# A minibinder against a Thermoplasma isochorismatase-like protein

The target was an isochorismatase-like domain-containing protein from Thermoplasma, and the starting design was a 67-residue minibinder.

Target sequence: MDKKVATDKRSALLVIDVQKAWDDPGLGHRNNPNAEYRTADLIREFRDHGLKIIHVRHFSYDERSPFRPGMQSFEFKDQALPAEGEIVITKRVNSAFIGTDLDVILRRLDLRRIFVVGLTTDHCVSTTVRMAGNMGFEAYLVEDACATFDRSDPWGRVIPAETVHLVNIASIDGEFGKVIRSSDISYE

Starting design: MSLIEEVKSIIENSKDLPELYQTFKNNSKELYELLKKKKEGKATDVEKFAIKVLTEQVFRVIELDFN

Structure prediction before any mutation:
Amino acid sequence: MDKKVATDKRSALLVIDVQKAWDDPGLGHRNNPNAEYRTADLIREFRDHGLKIIHVRHFSYDERSPFRPGMQSFEFKDQALPAEGEIVITKRVNSAFIGTDLDVILRRLDLRRIFVVGLTTDHCVSTTVRMAGNMGFEAYLVEDACATFDRSDPWGRVIPAETVHLVNIASIDGEFGKVIRSSDISYE
Amino acid sequence: MSLIEEVKSIIENSKDLPELYQTFKNNSKELYELLKKKKEGKATDVEKFAIKVLTEQVFRVIELDFN
């Protein structure tokens, strides 16, 4: 079955937290090593078709956080640098909707089909997609443009990043939105 | 008119906005408090960045809905 999902004037790419902080070797093993390249391809496609792109960055007040402004780690990765005229939203919690103007932006620009990419699959991406679904947006998680890290459970067992990713996309698909791959998007 | 005076006016004029704008109202109040702190010379560098972020987000809502 062909799972092609068309874009249109009501479509937006939502790029979650593609920041240099995620390159910290202390974060452990990561899945989907090409996620940023898939994100760059999607950004290029949306730009080429005049579609809206909304960049989200995470901001922390904590002096020790790699997400503190003024740190090199806070900056966007080269693969996801905002262009002039593209919206940048700065959030302080996992959901891109909380404490930001994202809901107003989406409603007033008539953006209902939201393609979500970025970091991490299980935290900020998951939280944002789940919330978008509950708020009535048509949310698509573009799984090959998302990534996460190994996670330890409370008893010290390490869950591999790919397992964390697969569980979360399975939990989301059909309930809060739809899980797709970047190649499933059509730009006509 | 100074930015702090503009934000004070925004807060006063936004009291009756519907639920969609609750974050806008909260962000406007936070921005006002940070601007007062900055005027007193007490804002940290991170708080000055927060002023920049909140200013952008507050005025973007105004541009989208009220201009």

The binder's third helix supplied most of the interface, running from the target's aromatic F59, Y61 and F74, past T90 and D101, to a helical patch of V104, I105, R108 and L109. Its second helix met the target loops at R92, G99 and T100, and the preceding loop also touched the helical patch.

All structures and effects on binding here were computed, so they are plausible estimates rather than measurements.

## Trial 1: A50W

Binder A50, in the third helix, lay against target F59 and Y61. In the A50W variant, the predicted interaction was strengthened, and this became the working design. Tryptophan kept both partners and also reached target T90 and R92, probably because its broad ring covered surface that a methyl group could not.

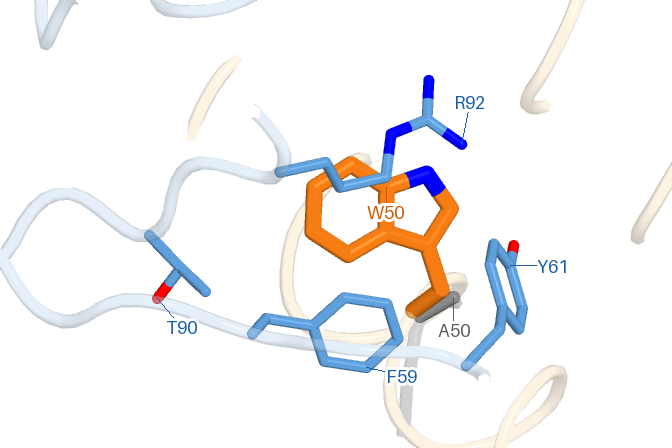
A50W beside target F59, Y61, T90 and R92, with the old side chain gray, the new one orange and target residues blue. Throughout, dashed lines are the polar contacts of just the one model drawn; the text counts only contacts that most of the models share.

## Trial 2: R60K and D65P

In the third helix, binder R60 formed a salt bridge with target D101, hydrogen-bonded to the V88 backbone and touched I105; binder D65 paired with target R108. With both replacements, the modelled hold loosened greatly. K60 touched only target I87, and P65 hardly reached R108. Losing arginine's polar network and putting proline in a helix could each have contributed.

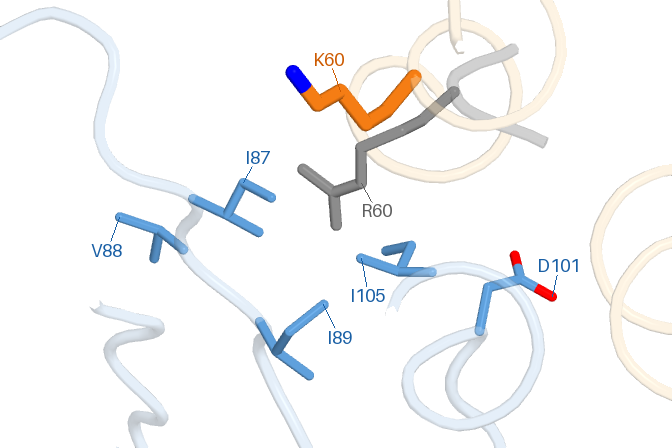
R60K near target I87, V88, D101 and I105.

## Trial 3: L64A

Binder L64, late in the third helix, rested on target I105 and L109. L64A was predicted to make binding far worse. Alanine touched only target R108, and nearby binder contacts also lapsed, suggesting that leucine anchored this end on the hydrophobic patch.

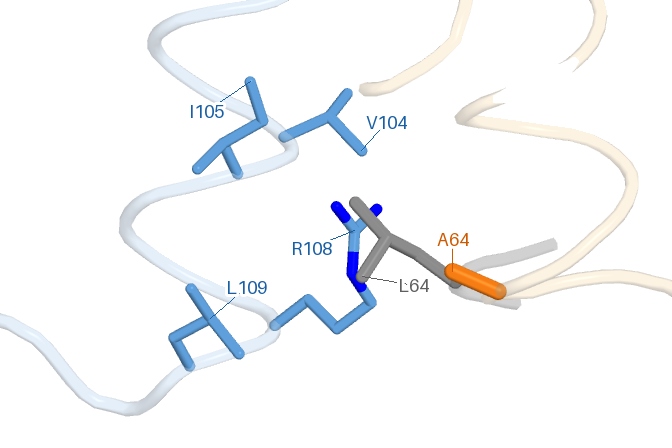
L64A near target V104, I105, R108 and L109.

## Trial 4: V46A and D65Q

Binder V46, early in the third helix, touched target F59, Y61 and R68, while D65 made its salt bridge to target R108. Following these replacements, the binder was expected to bind more tightly, and both were carried forward. A46 kept only target Y61 and the salt bridge disappeared, but binder L20, E47 and L64 gained contacts with target R107, Y61 and R108, respectively. The binder may have settled differently; neither replacement could be credited alone.

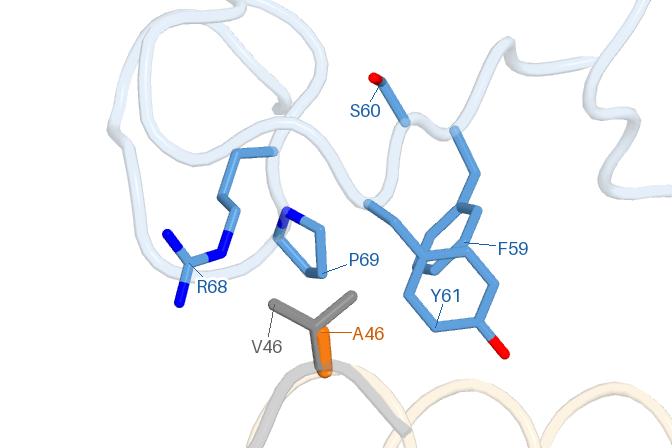
V46A near target F59, Y61 and R68.

## Trial 5: L64K

Binder L64 now lay against target I105, R108 and L109. With L64K in place, the binder underperformed the working design in predicted binding. Lysine retained only R108, and its positive charge probably suited neither that arginine nor the hydrophobic surface beside it.

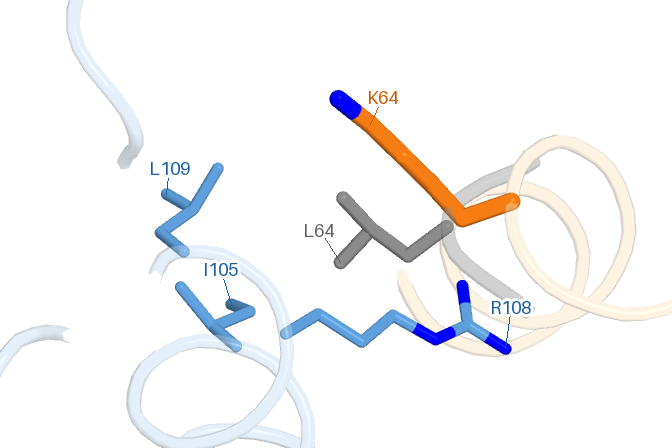
L64K near target I105, R108 and L109.

## Trial 6: L20P and Q57Y

The binder's loop residue L20 touched target D103, V104 and R107. Its Q57, midway along the third helix, hydrogen-bonded to the target's T90 backbone and touched D101. The binder bearing both replacements was modelled as sticking far worse than the working design. P20 had no stable partner, and Y57 lay on target T100 and D101 without the hydrogen bond. Losing that bond was a plausible cause, although proline may also have disturbed the loop.

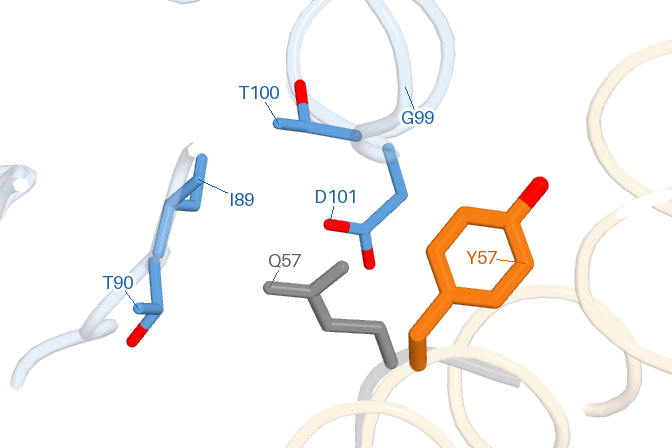
Q57Y near target T90, T100 and D101.

## Trial 7: Q57L and V61A

Binder Q57 bonded to the target's T90 backbone, and V61, a helical turn away, touched target D101 and V104. In this variant, the computed interaction was greatly weakened. Leucine could not make the hydrogen bond, A61 only grazed D101, and binder L20 lost its contacts. Both the missing bond and the reduced packing may have mattered.

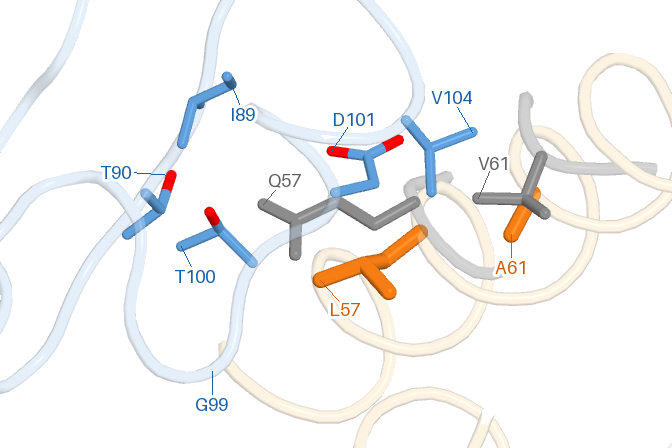
Q57L and V61A near target T90, T100, D101 and V104.

## Trial 8: L20K and V61Y

Binder L20 lay on target D103, V104 and R107, and binder V61 on target D101 and V104. With L20K and V61Y, the predicted hold tightened, and both entered the working design. K20 made no lasting contact, while the tyrosine kept valine's partners. Binder L64 and Q65 picked up target V104, and L64 left L109. The larger ring may have filled the interface better, but its effect was not isolated.

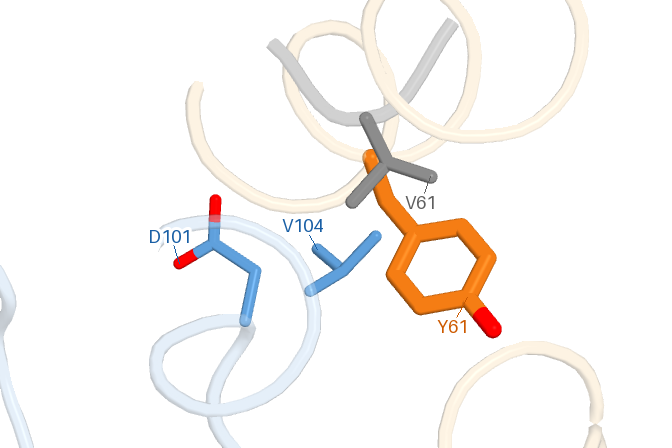
V61Y near target D101 and V104.

## Trial 9: L64V

Binder L64 now touched target V104, I105 and R108. L64V was predicted to make binding worse. Valine kept V104 and R108, adding a backbone hydrogen bond to the latter, but lost I105. Though hydrophobic, it was probably too short.

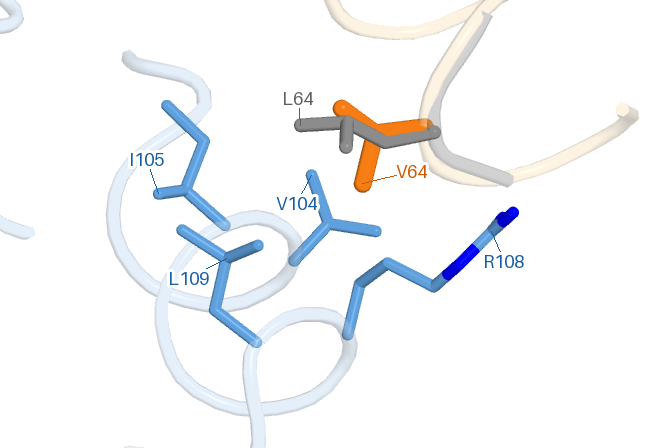
L64V near target V104, I105, R108 and L109.

## Trial 10: N27H

Binder N27, in the second helix, hydrogen-bonded to the backbone of target G99. Following N27H, the binder was expected to bind far less tightly. Histidine kept the bond and pressed against G99, while binder T23 lost G99 and binder A46 lost target R68. The ring may have crowded the site, but the contacts did not clearly explain so large an effect.

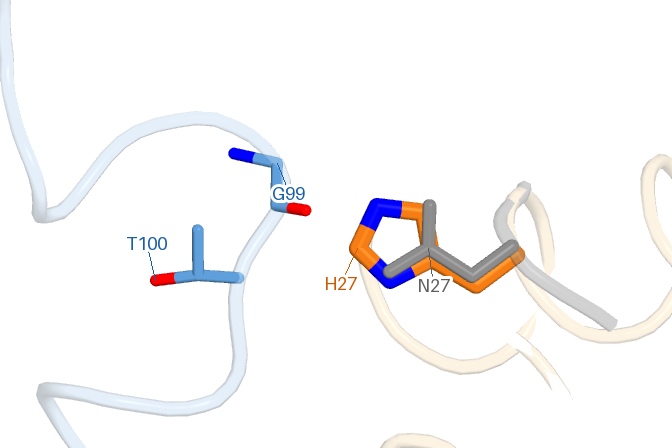
N27H near target G99 and T100.

## Trial 11: E30V

Binder E30, also in the second helix, formed a salt bridge with target R92. With E30V in place, modelled binding fell short of the working design's. Valine found no stable partner and other contacts were unchanged, pointing to the lost charge pair as the cause.

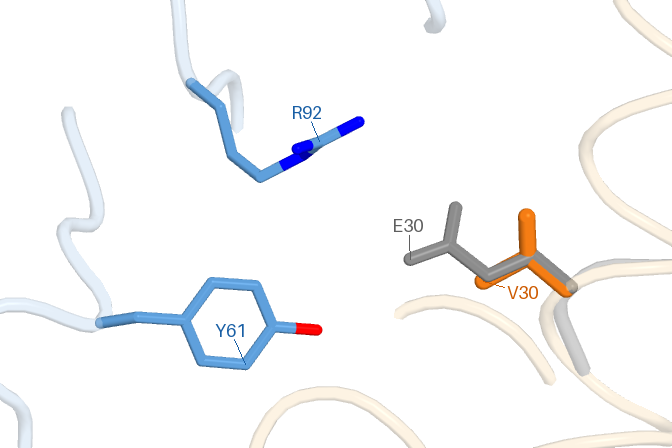
E30V near target Y61 and R92.

## Trial 12: N27D and L64A

Binder N27 bonded to target G99, and binder L64 rested on target V104, I105 and R108. The binder bearing N27D and L64A was predicted to stick far worse than the working design. D27 lost its contact, A64 kept only R108, and the bonds to the target's T90 and V88 backbones disappeared. L64A had been very costly alone, so aspartate's share remained uncertain.

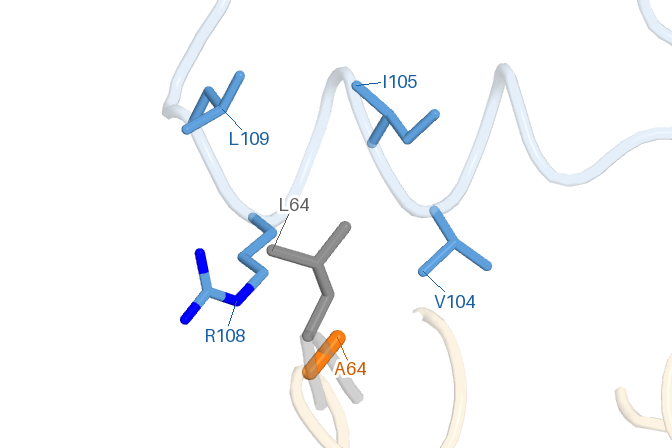
L64A near target V104, I105, R108 and L109.

## Trial 13: E47Q

Binder E47, early in the third helix, leaned on target Y61. In the E47Q variant, the computed interaction was roughly preserved, and the working design kept E47. Glutamine made the same contact, which suggested that charge mattered little here.

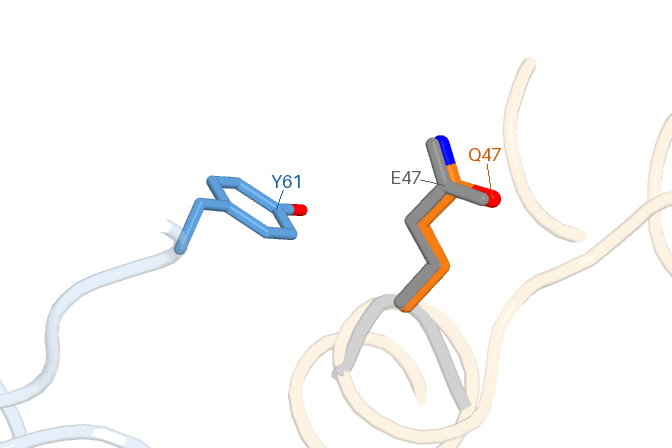
E47Q near target Y61.

## Trial 14: E56A and Y61R

In the third helix, binder E56 only brushed target V88, while the binder's own Y61 lay on target D101 and V104. With both replacements, the modelled hold loosened greatly. The binder could not be placed reliably, leaving no contacts to interpret. Losing the tyrosine's packing was one possible cause, but E56A could not be excluded.

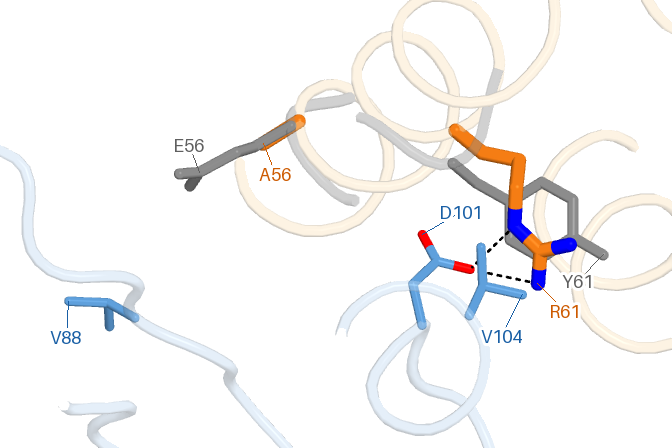
Y61R and E56A near target V88, D101 and V104.

## Trial 15: V7I and Q65F

Binder V7, in the first helix, had no persistent target contact, and Q65, late in the third, touched target V104. Together the replacements were predicted to make binding worse. I7 stayed off the interface and F65 kept V104, but binder Q57 lost its bond to target T90 and binder Y61 left target D101. Either larger side chain might have shifted the third helix.

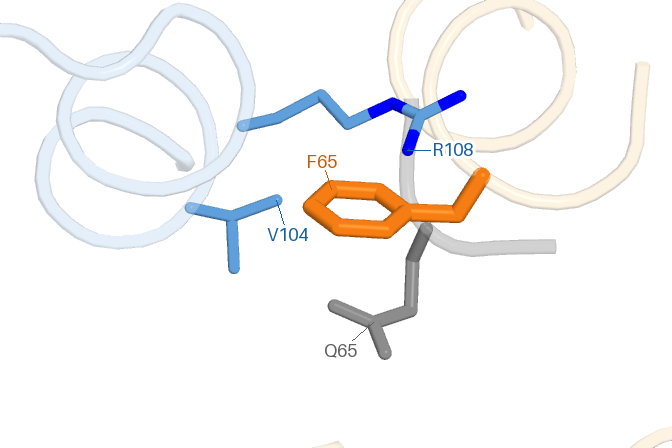
Q65F near target V104 and R108.

## Trial 16: E30D and Q57R

Binder E30 paired with target R92, and binder Q57 engaged target T90 and D101. Following E30D and Q57R, the binder was expected to bind far less tightly. D30 lost the salt bridge, probably for lack of reach. R57 kept glutamine's partners and added target G99 and T100, while binder Y61 lost D101. Arginine's bulk may have added to the cost, though the two effects could not be separated.

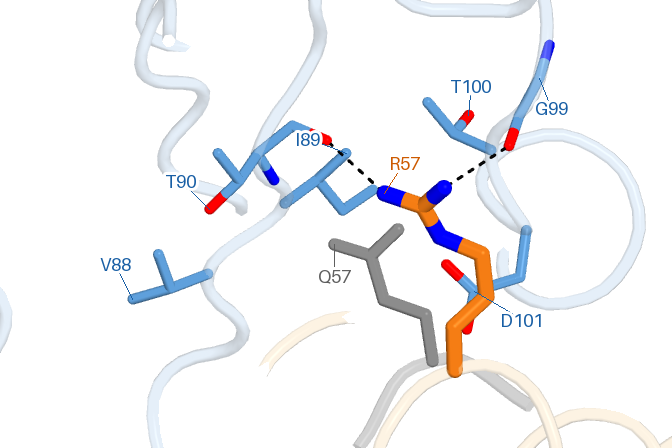
Q57R near target T90, G99, T100 and D101.

## The final design

The best design came from trial 8 and carried L20K, V46A, W at position 50 from A50W, V61Y and D65Q. It was predicted to bind far better than the starting design, with a confidently modelled interface.

Final design: MSLIEEVKSIIENSKDLPEKYQTFKNNSKELYELLKKKKEGKATDAEKFWIKVLTEQVFRYIELQFN

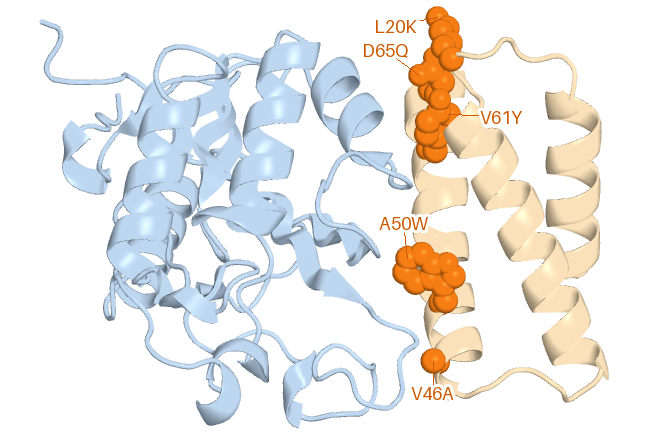
The final complex, with the target pale blue, the binder pale orange and side chains that differ from the start as orange spheres.

## What this target wants from a binder

The predictions favored substantial hydrophobic side chains toward both ends of the binder's third helix. Tryptophan at 50 covered target F59, Y61, T90 and R92, beside the untested binder F49. Leucine at 64 reached target I105, as alanine, valine and lysine did not. Binder Y61 was favored together with K20, and A46 together with Q65.

Among polar positions, the favored binder kept N27 and Q57 for the target's G99 and T90 backbones, R60 for target V88 and D101, and the long acidic E30 for target R92. The evidence for Q57 and R60 came only from paired replacements. Binder position 47 tolerated a neutral side chain, and the salt bridge to target R108 was dispensable.

The predictions argued against shortening or charging binder position 64, placing histidine at 27, and breaking the charge pair at 30 or the central hydrogen bonds. Added contacts alone did not ensure better predicted binding.